The target is an immunity protein 40 domain-containing protein from Euryarchaeota.

Target sequence: MNRKYGFPSYFPEILLEKAVDLKEIGIYNYAWKSDESIATVEFLANNGFIILGGDVFSLNNEVIESTGDSWYFESENIREKATIDESKEQAVSYIEKYAKKNTDEEYIYSIVFEASK

Starting binder sequence: DELLKAIELLIKKIISAYKEAKKSDDPESGFNGVLFQMRSLISQMKFQGMSPEEAIELFEELLEILAEEFGVSDEDVDELIEEFKKLANEYFN

In silico complex, binder last:
Amino acid sequence: MNRKYGFPSYFPEILLEKAVDLKEIGIYNYAWKSDESIATVEFLANNGFIILGGDVFSLNNEVIESTGDSWYFESENIREKATIDESKEQAVSYIEKYAKKNTDEEYIYSIVFEASK
Amino acid sequence: DELLKAIELLIKKIISAYKEAKKSDDPESGFNGVLFQMRSLISQMKFQGMSPEEAIELFEELLEILAEEFGVSDEDVDELIEEFKKLANEYFN
């Protein structure tokens, strides 16, 4: 299976199979429902990627729309390897809080990340 | 058409993040939102097949248009362009 958008070649196929490809709305990235997006964040962080932030989209009746909501990693030295765990924790916290607060609709979360130094 | 709309949306998010950073008590941490949004835009442009030179040119053109609409000063526009060039040259290569 081909990994797109800068995801590592070893990214788990089970997560990729559950991805929503945002290309259909012109965005070159994947998004996942809450549980799978958390698993994606954890996998990337455990493999040396810093989680810079992400965006929230709604998925209703197979229609994808931007909510305009996003989060970003808040730290002094966001590009250093030592901050990976904090970036993971902030991302997981945001997704969990968002999912609990907004139970009326299905949401999917895209992840922006980069390799640590 | 839809690709251009995605880029315009991301540039608007950069402007919004910049305005939030200017209000922040901790400007270094507040700027993280700008860096996040710029990284998102760079990824989008790269995977659409743009060169770094094409990405920088389009960013400058669209930012100047959108900055007028949202009341961003010329000095702030110059700062955003400088940062975007730095990140684009770093991440395209």

All structures here were generated by a model, and every effect on binding was predicted by scoring them, not measured.

## Round 1

With Gly33Lys + Gln48Met, the binder was predicted to bind worse than the starting sequence, which remained the working design. On binder helix 2, Lys33 rested against target Tyr72, which glycine had only grazed, and Met48 kept the contact with target Tyr28. However, binder Asn32 lost its hydrogen bond to the target's Phe73 backbone, perhaps disturbed by its larger neighbour.

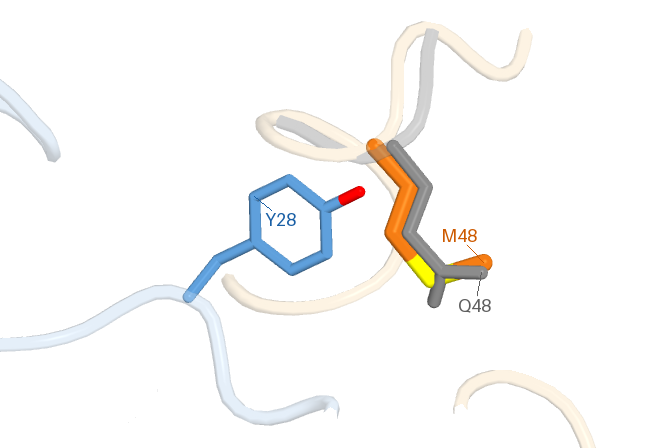
Gln48Met beside target Tyr28, with the old side chain in gray, the new one in orange and target residues in blue. Throughout, dashed lines are the polar contacts of just the one model drawn; a bond that most other predictions lack is treated as absent in the text.

## Round 2

Ser40Lys + Val72Leu left predicted affinity about the same and was not kept. Lys40, on helix 2, reached target Val112 and formed a salt bridge with target Asp55, a good chemical match that brought no net gain here. Binder loop position 72 had no lasting target contact in either form.

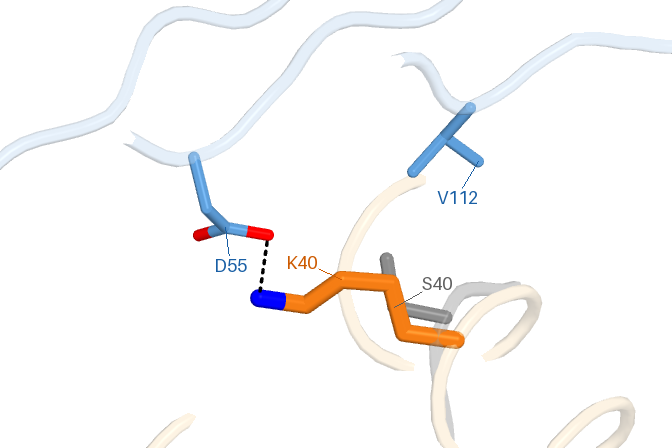
Ser40Lys with target Asp55 and Val112.

## Round 3

Asn32Met + Gly33Met underperformed in silico and was dropped. Met33 spread across target Ser70, Trp71 and Tyr72. Met32, lacking asparagine's amide, gave up hydrogen bonds to the target backbone at Phe73 and Ser75, along with contact to target Ile78. The added nonpolar surface apparently did not repay those losses.

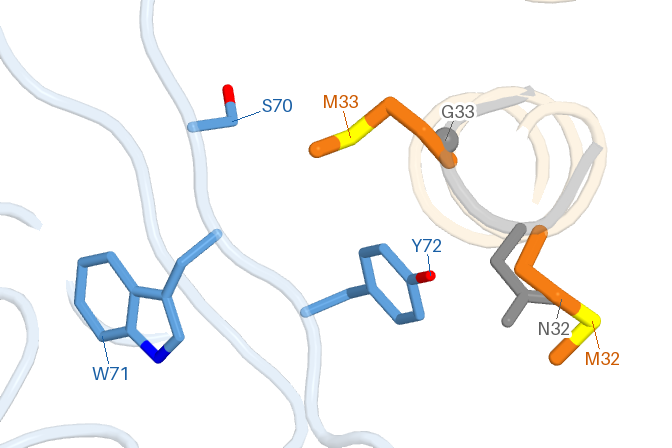
Asn32Met + Gly33Met near target Ser70, Trp71 and Tyr72, with the old binder laid onto the new pose.

## Round 4

The modelled interaction got much weaker with Gln44Ser + Glu90Lys, and the pair was rejected. Gln44, on helix 2, had hydrogen-bonded to the target backbone at Gly26 and Tyr28, a reach serine probably lacks. Lys90, on helix 4, reversed the charge that had paired with target Arg79. The variant could not be placed reliably, so both explanations are inferences.

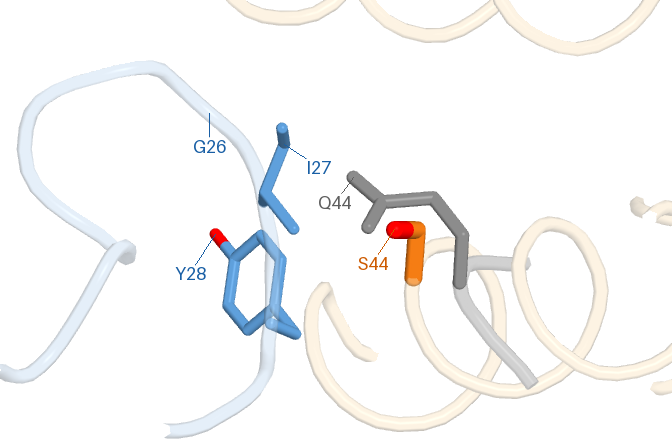
Gln44Ser by target Gly26, Ile27 and Tyr28.

## Round 5

Phe47Met + Glu90Tyr + Tyr91Pro was far inferior by the score and was discarded. Phe47, on helix 2, had lain against target Tyr5, Gly6 and Tyr28, a site suited to a flat ring. The binder also lost the acid facing target Arg79, and proline may have disrupted helix 4. With no dependable pose, these causes could not be separated.

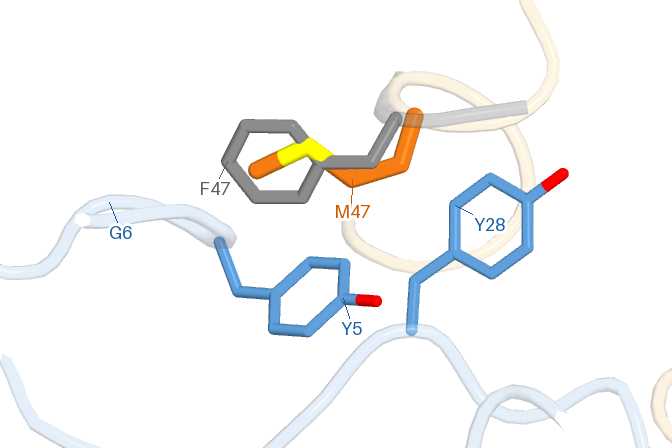
Phe47Met with target Tyr5, Gly6 and Tyr28.

## Round 6

Predicted affinity fell sharply with Ala6Gln + Gly30Glu + Phe47Glu, which was not kept. Binder Ala6 and Gly30 had only brushed target Gly26 and Tyr72, respectively, and larger residues may have crowded them. Glu47 replaced a ring with a charge at an aromatic site, plausibly a poor exchange, though the binding geometry was uncertain.

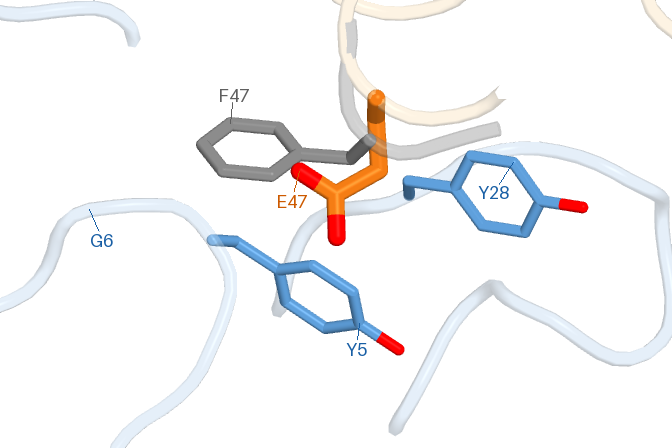
Phe47Glu with target Tyr5, Gly6 and Tyr28.

## Round 7

Leu9Phe + Leu35Phe + Tyr91Ile was predicted to bind far worse and was set aside. Of the original residues, only Leu35, on helix 2, had steadily touched the target, at Ile78. The bulkier rings may have fitted poorly, but no trustworthy complex emerged to show it.

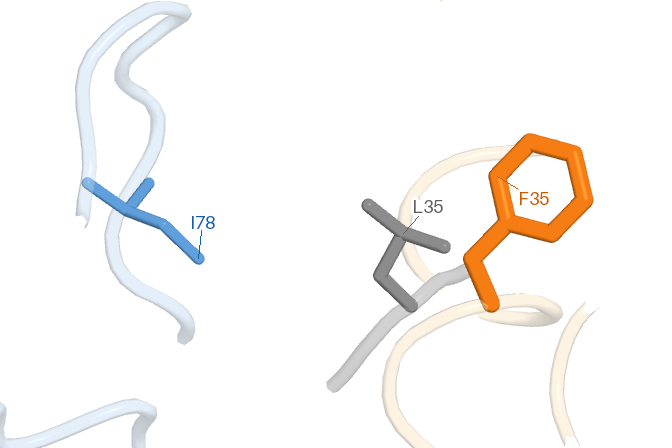
Leu35Phe next to target Ile78.

## Round 8

Phe36Ile + Leu87Glu underperformed badly in silico, leaving the working design unchanged. Phe36, on helix 2, had covered target Leu52, Gly53, Gly54, Ser70, Tyr72 and Val112. Glycines leave room for a ring to lie close to a strand, and branched isoleucine probably fills that space less well. Binder Leu87 had merely skimmed target Arg79. The variant's own placement was unresolved.

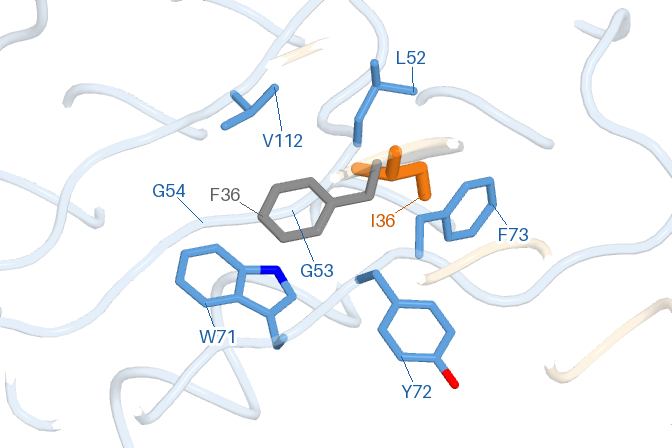
Phe36Ile among target Leu52, Gly53, Gly54, Tyr72 and Val112.

## Round 9

With Glu2Pro + Leu10Phe, the modelled interaction got much stronger, and this became the working design. Both sit on helix 1. Pro2 settled against target Ile25, where glutamate had made only glancing contact, and Phe10 reached target Ile27, which leucine had not steadily touched.

Binder Ala6 and Leu9 also met target Gly26 and Ser66, respectively, and binder Gln37 hydrogen-bonded to target Ser70. Better nonpolar packing along helix 1 may have outweighed binder Asn32's loss of its backbone hydrogen bonds, although neither mutation was tested alone.

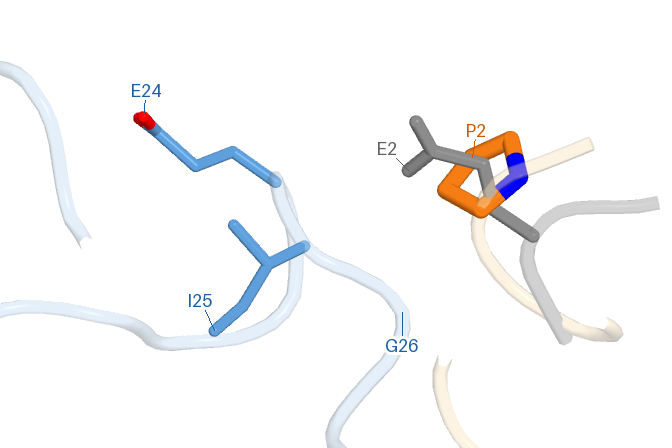
Glu2Pro by target Glu24, Ile25 and Gly26.

## Round 10

Predicted affinity decreased with Leu3His + Gly30Leu, so neither was retained. His3, on helix 1, preserved leucine's contacts with target Gly26 and Tyr28 and added a hydrogen bond to the Gly26 backbone. Leu30, like glycine, hardly touched target Tyr72. These contacts do not explain the decline.

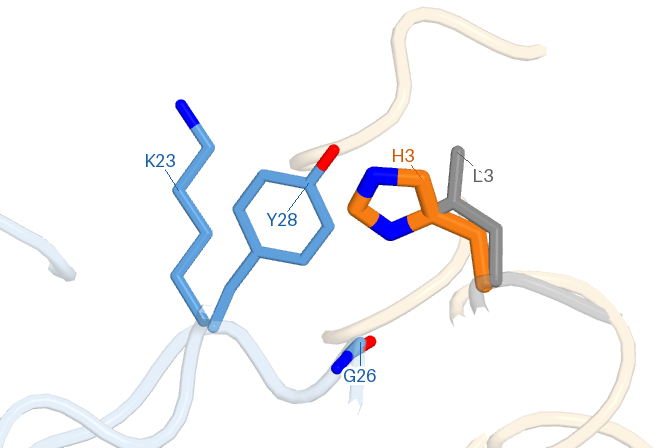
Leu3His with target Lys23, Gly26 and Tyr28.

## Round 11

Leu9Asn + Phe36His + Gln44Tyr proved far inferior by the score and was dropped. His36 put a smaller, polar ring where phenylalanine had covered target Leu52 and Val112. Tyr44 removed the amide bonded to the target's Tyr28 backbone, and Asn9 replaced the leucine lying against target Ser66. Any of these could have mattered, and no reliable pose distinguished them.

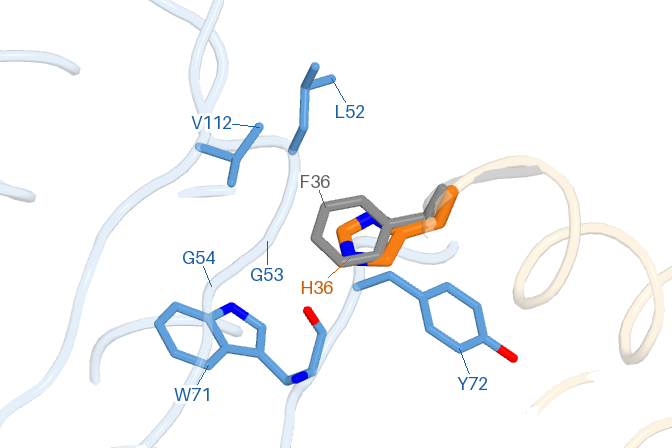
Phe36His near target Leu52, Tyr72 and Val112, with the variant laid onto the earlier design's pose.

## Round 12

Gly30Ala + Phe92Leu made no appreciable difference in silico and was not adopted. Ala30 stayed at the fringe of target Tyr72, and position 92, on helix 4, had no steady target contact before or after. Both positions seemed to tolerate these modest changes.

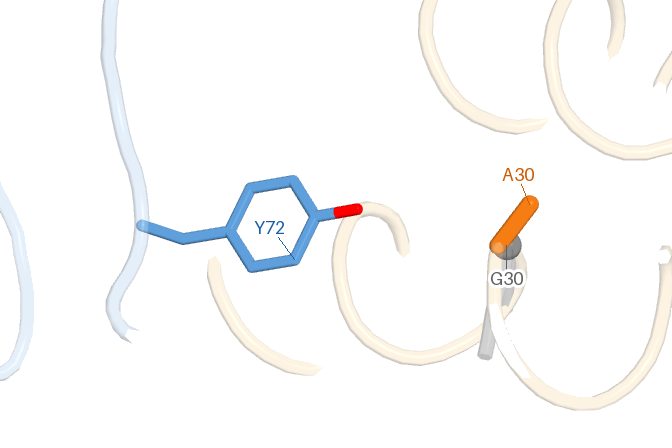
Gly30Ala beside target Tyr72.

## Round 13

The variant Leu9Ser + Arg39Asn + Gln44Asp was predicted to bind much worse and was rejected. Ser9 lost contact with target Ser66, and Asn39, on helix 2, lost arginine's slight contact with target Leu52 and Glu114. Asp44 still touched target Tyr28 and hydrogen-bonded to its backbone. Removing a positive charge and adding a negative one near an acidic target surface may have hurt, since the contacts alone hardly account for so large a drop.

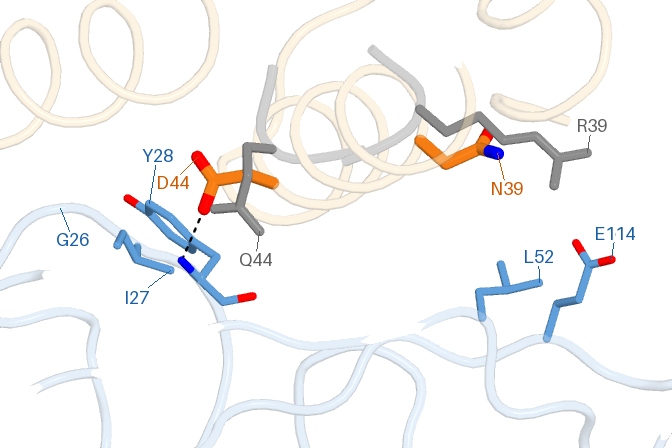
Gln44Asp + Arg39Asn with target Gly26, Ile27, Tyr28, Leu52 and Glu114.

## Round 14

Leu9Phe + Phe47Gly greatly weakened the modelled interaction and was discarded. Glycine removed the side chain that had lain against target Tyr5 and Tyr28, and may also have loosened helix 2. Phe9 added bulk near target Ser66. As in round 7, which shared Leu9Phe, the binder could not be positioned with confidence.

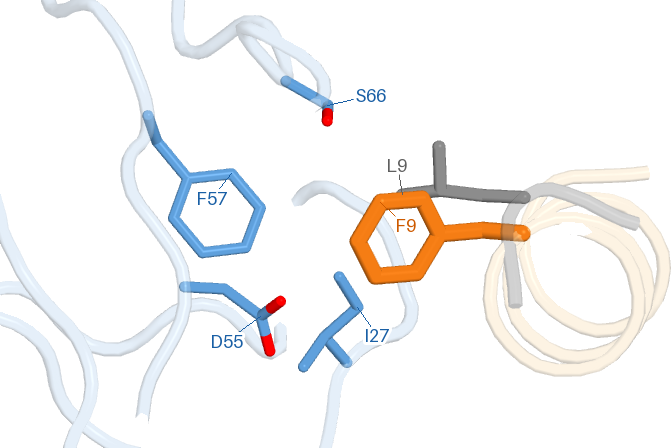
Leu9Phe near target Ile27, Asp55, Phe57 and Ser66.

## Round 15

Asn32Gln + Ser43Phe + Glu64Lys outperformed the working design in silico and replaced it. Gln32 kept an amide on a longer arm, restoring contact with target Ile78 and the hydrogen bond to the target's Ser75 backbone. Phe43, on helix 2, covered target Leu52 and Val112, nonpolar residues that serine had not engaged. Lys64, on helix 3, made no steady target contact.

Binder Gln44 also regained its bond to the target's Gly26 backbone, and binder Tyr91 hydrogen-bonded to target Glu114. Gln32 and Phe43 were the likelier contributors, but neither was isolated.

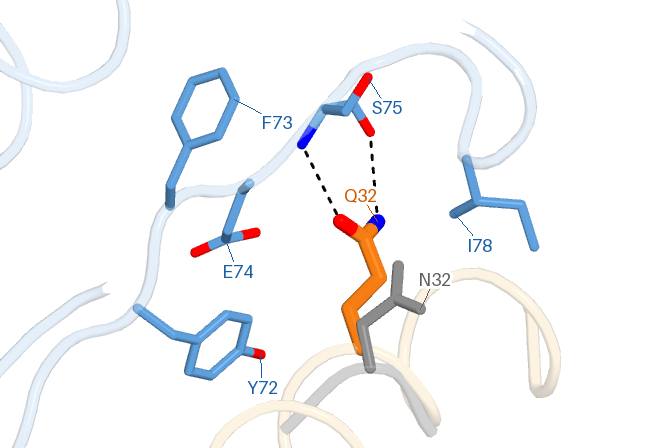
Asn32Gln with target Tyr72, Phe73, Ser75 and Ile78.

## Round 16

Predicted affinity dropped with Pro2Glu + Phe47Leu, and the pair was not kept. Position 2 only skirted target Ile25 and Gly26 in either form. Leu47 held on to target Tyr5 and Tyr28 but lost Gly6, while binder Phe43 came away from target Leu52 and Val112. The ring at 47 may help seat this part of helix 2.

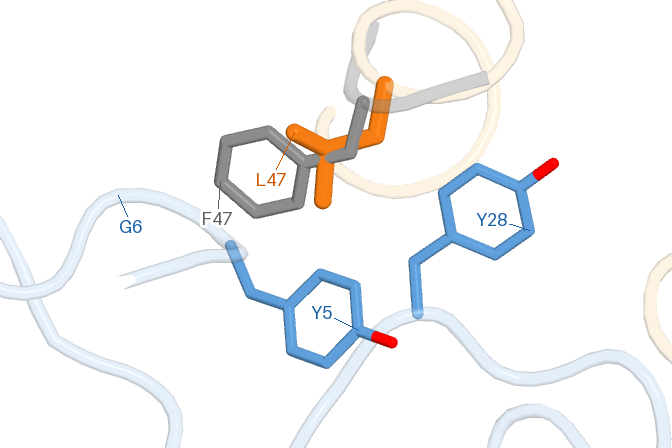
Phe47Leu with target Tyr5, Gly6 and Tyr28.

## Round 17

Pro2Ser + Gln44Phe was far inferior by the score and was abandoned. Phenylalanine's side chain cannot make the hydrogen bonds that Gln44 had formed with the target backbone at Gly26 and Tyr28. That seems costlier than losing Pro2's light contact with target Ile25, though the variant gave no dependable structure of the complex.

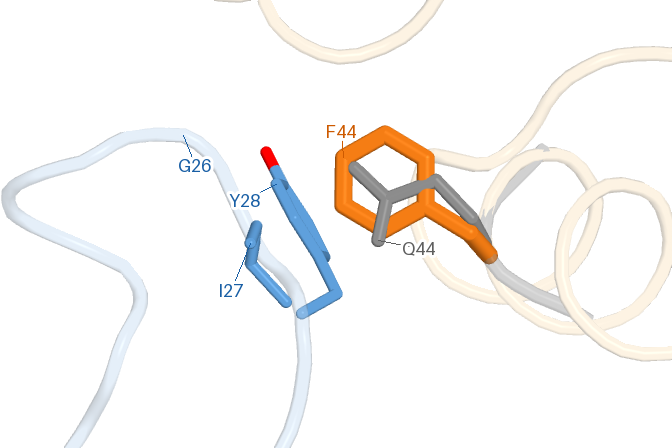
Gln44Phe by target Gly26, Ile27 and Tyr28, with the variant laid onto the earlier design's pose.

## Round 18

Leu3Glu + Ser40Lys was predicted to bind better and became the working design. Glu3 gave up contact with target Gly26 but stayed against target Tyr28 and added a hydrogen bond to it. Lys40 again paired its charge with target Asp55 while touching target Val112, and binder Lys13 bonded to the target's Gly68 backbone. Ser40Lys had brought no gain in round 2, with a different partner mutation and background, so it cannot be credited alone.

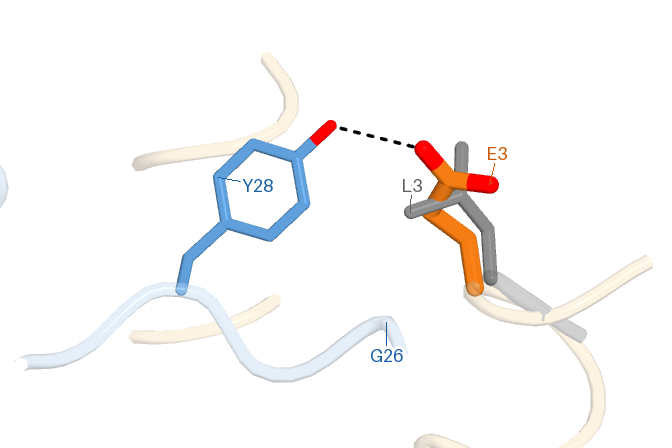
Leu3Glu with target Gly26 and Tyr28.

## Round 19

The modelled interaction became far weaker with Gln32Ser + Lys40Leu, and both were rejected. Ser32 barely reached target Tyr72, losing target Ile78 and the bond to the target's Ser75 backbone. Leu40 retained target Val112 but could not form the salt bridge with target Asp55. Long side chains with polar tips appear to suit both sites.

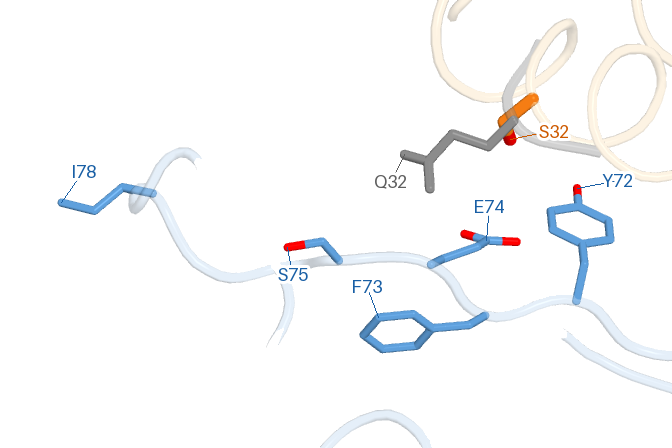
Gln32Ser with target Tyr72, Phe73, Ser75 and Ile78.

## The final design

The best design came from round 18 and was predicted to bind far better than the start, with a confidently modelled interface. It carried Glu2Pro + Leu3Glu + Leu10Phe + Asn32Gln + Ser40Lys + Ser43Phe + Glu64Lys.

Final binder sequence: DPELKAIELFIKKIISAYKEAKKSDDPESGFQGVLFQMRKLIFQMKFQGMSPEEAIELFEELLKILAEEFGVSDEDVDELIEEFKKLANEYFN

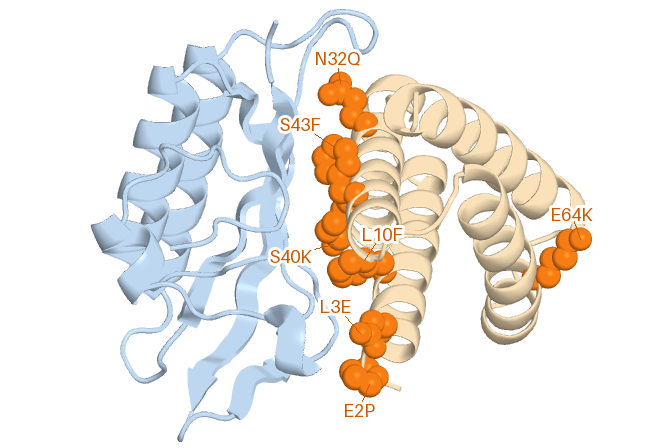
The final complex, with the target in pale blue, the binder in pale orange and side chains that differ from the start as orange spheres.

## What this target wants

The predictions favor an interface carried by binder helices 1 and 2, although mutations always came in groups, so individual preferences remain inferences. On helix 2, they favor aromatic rings: Phe36 over the target's Leu52–Gly54 strand and Tyr72, Phe43 on target Leu52 and Val112, and Phe47 against target Tyr5, Gly6 and Tyr28. Around these belong long polar side chains, with Gln32 and Gln44 bonding to target loop backbones and Lys40 pairing with target Asp55.

On helix 1, the favored arrangement is nonpolar Pro2, Ala6 and Phe10 along target Ile25–Ile27. Glu3 hydrogen-bonds to target Tyr28, and Lys13 to target Gly68 and Ser70.

The predictions argue against replacing Phe36, Gln44, Phe47 or Leu9, since every variant that did so scored worse. They also discourage methionine or serine at binder position 32, large residues in place of binder Gly30 or Gly33, and proline within helix 4.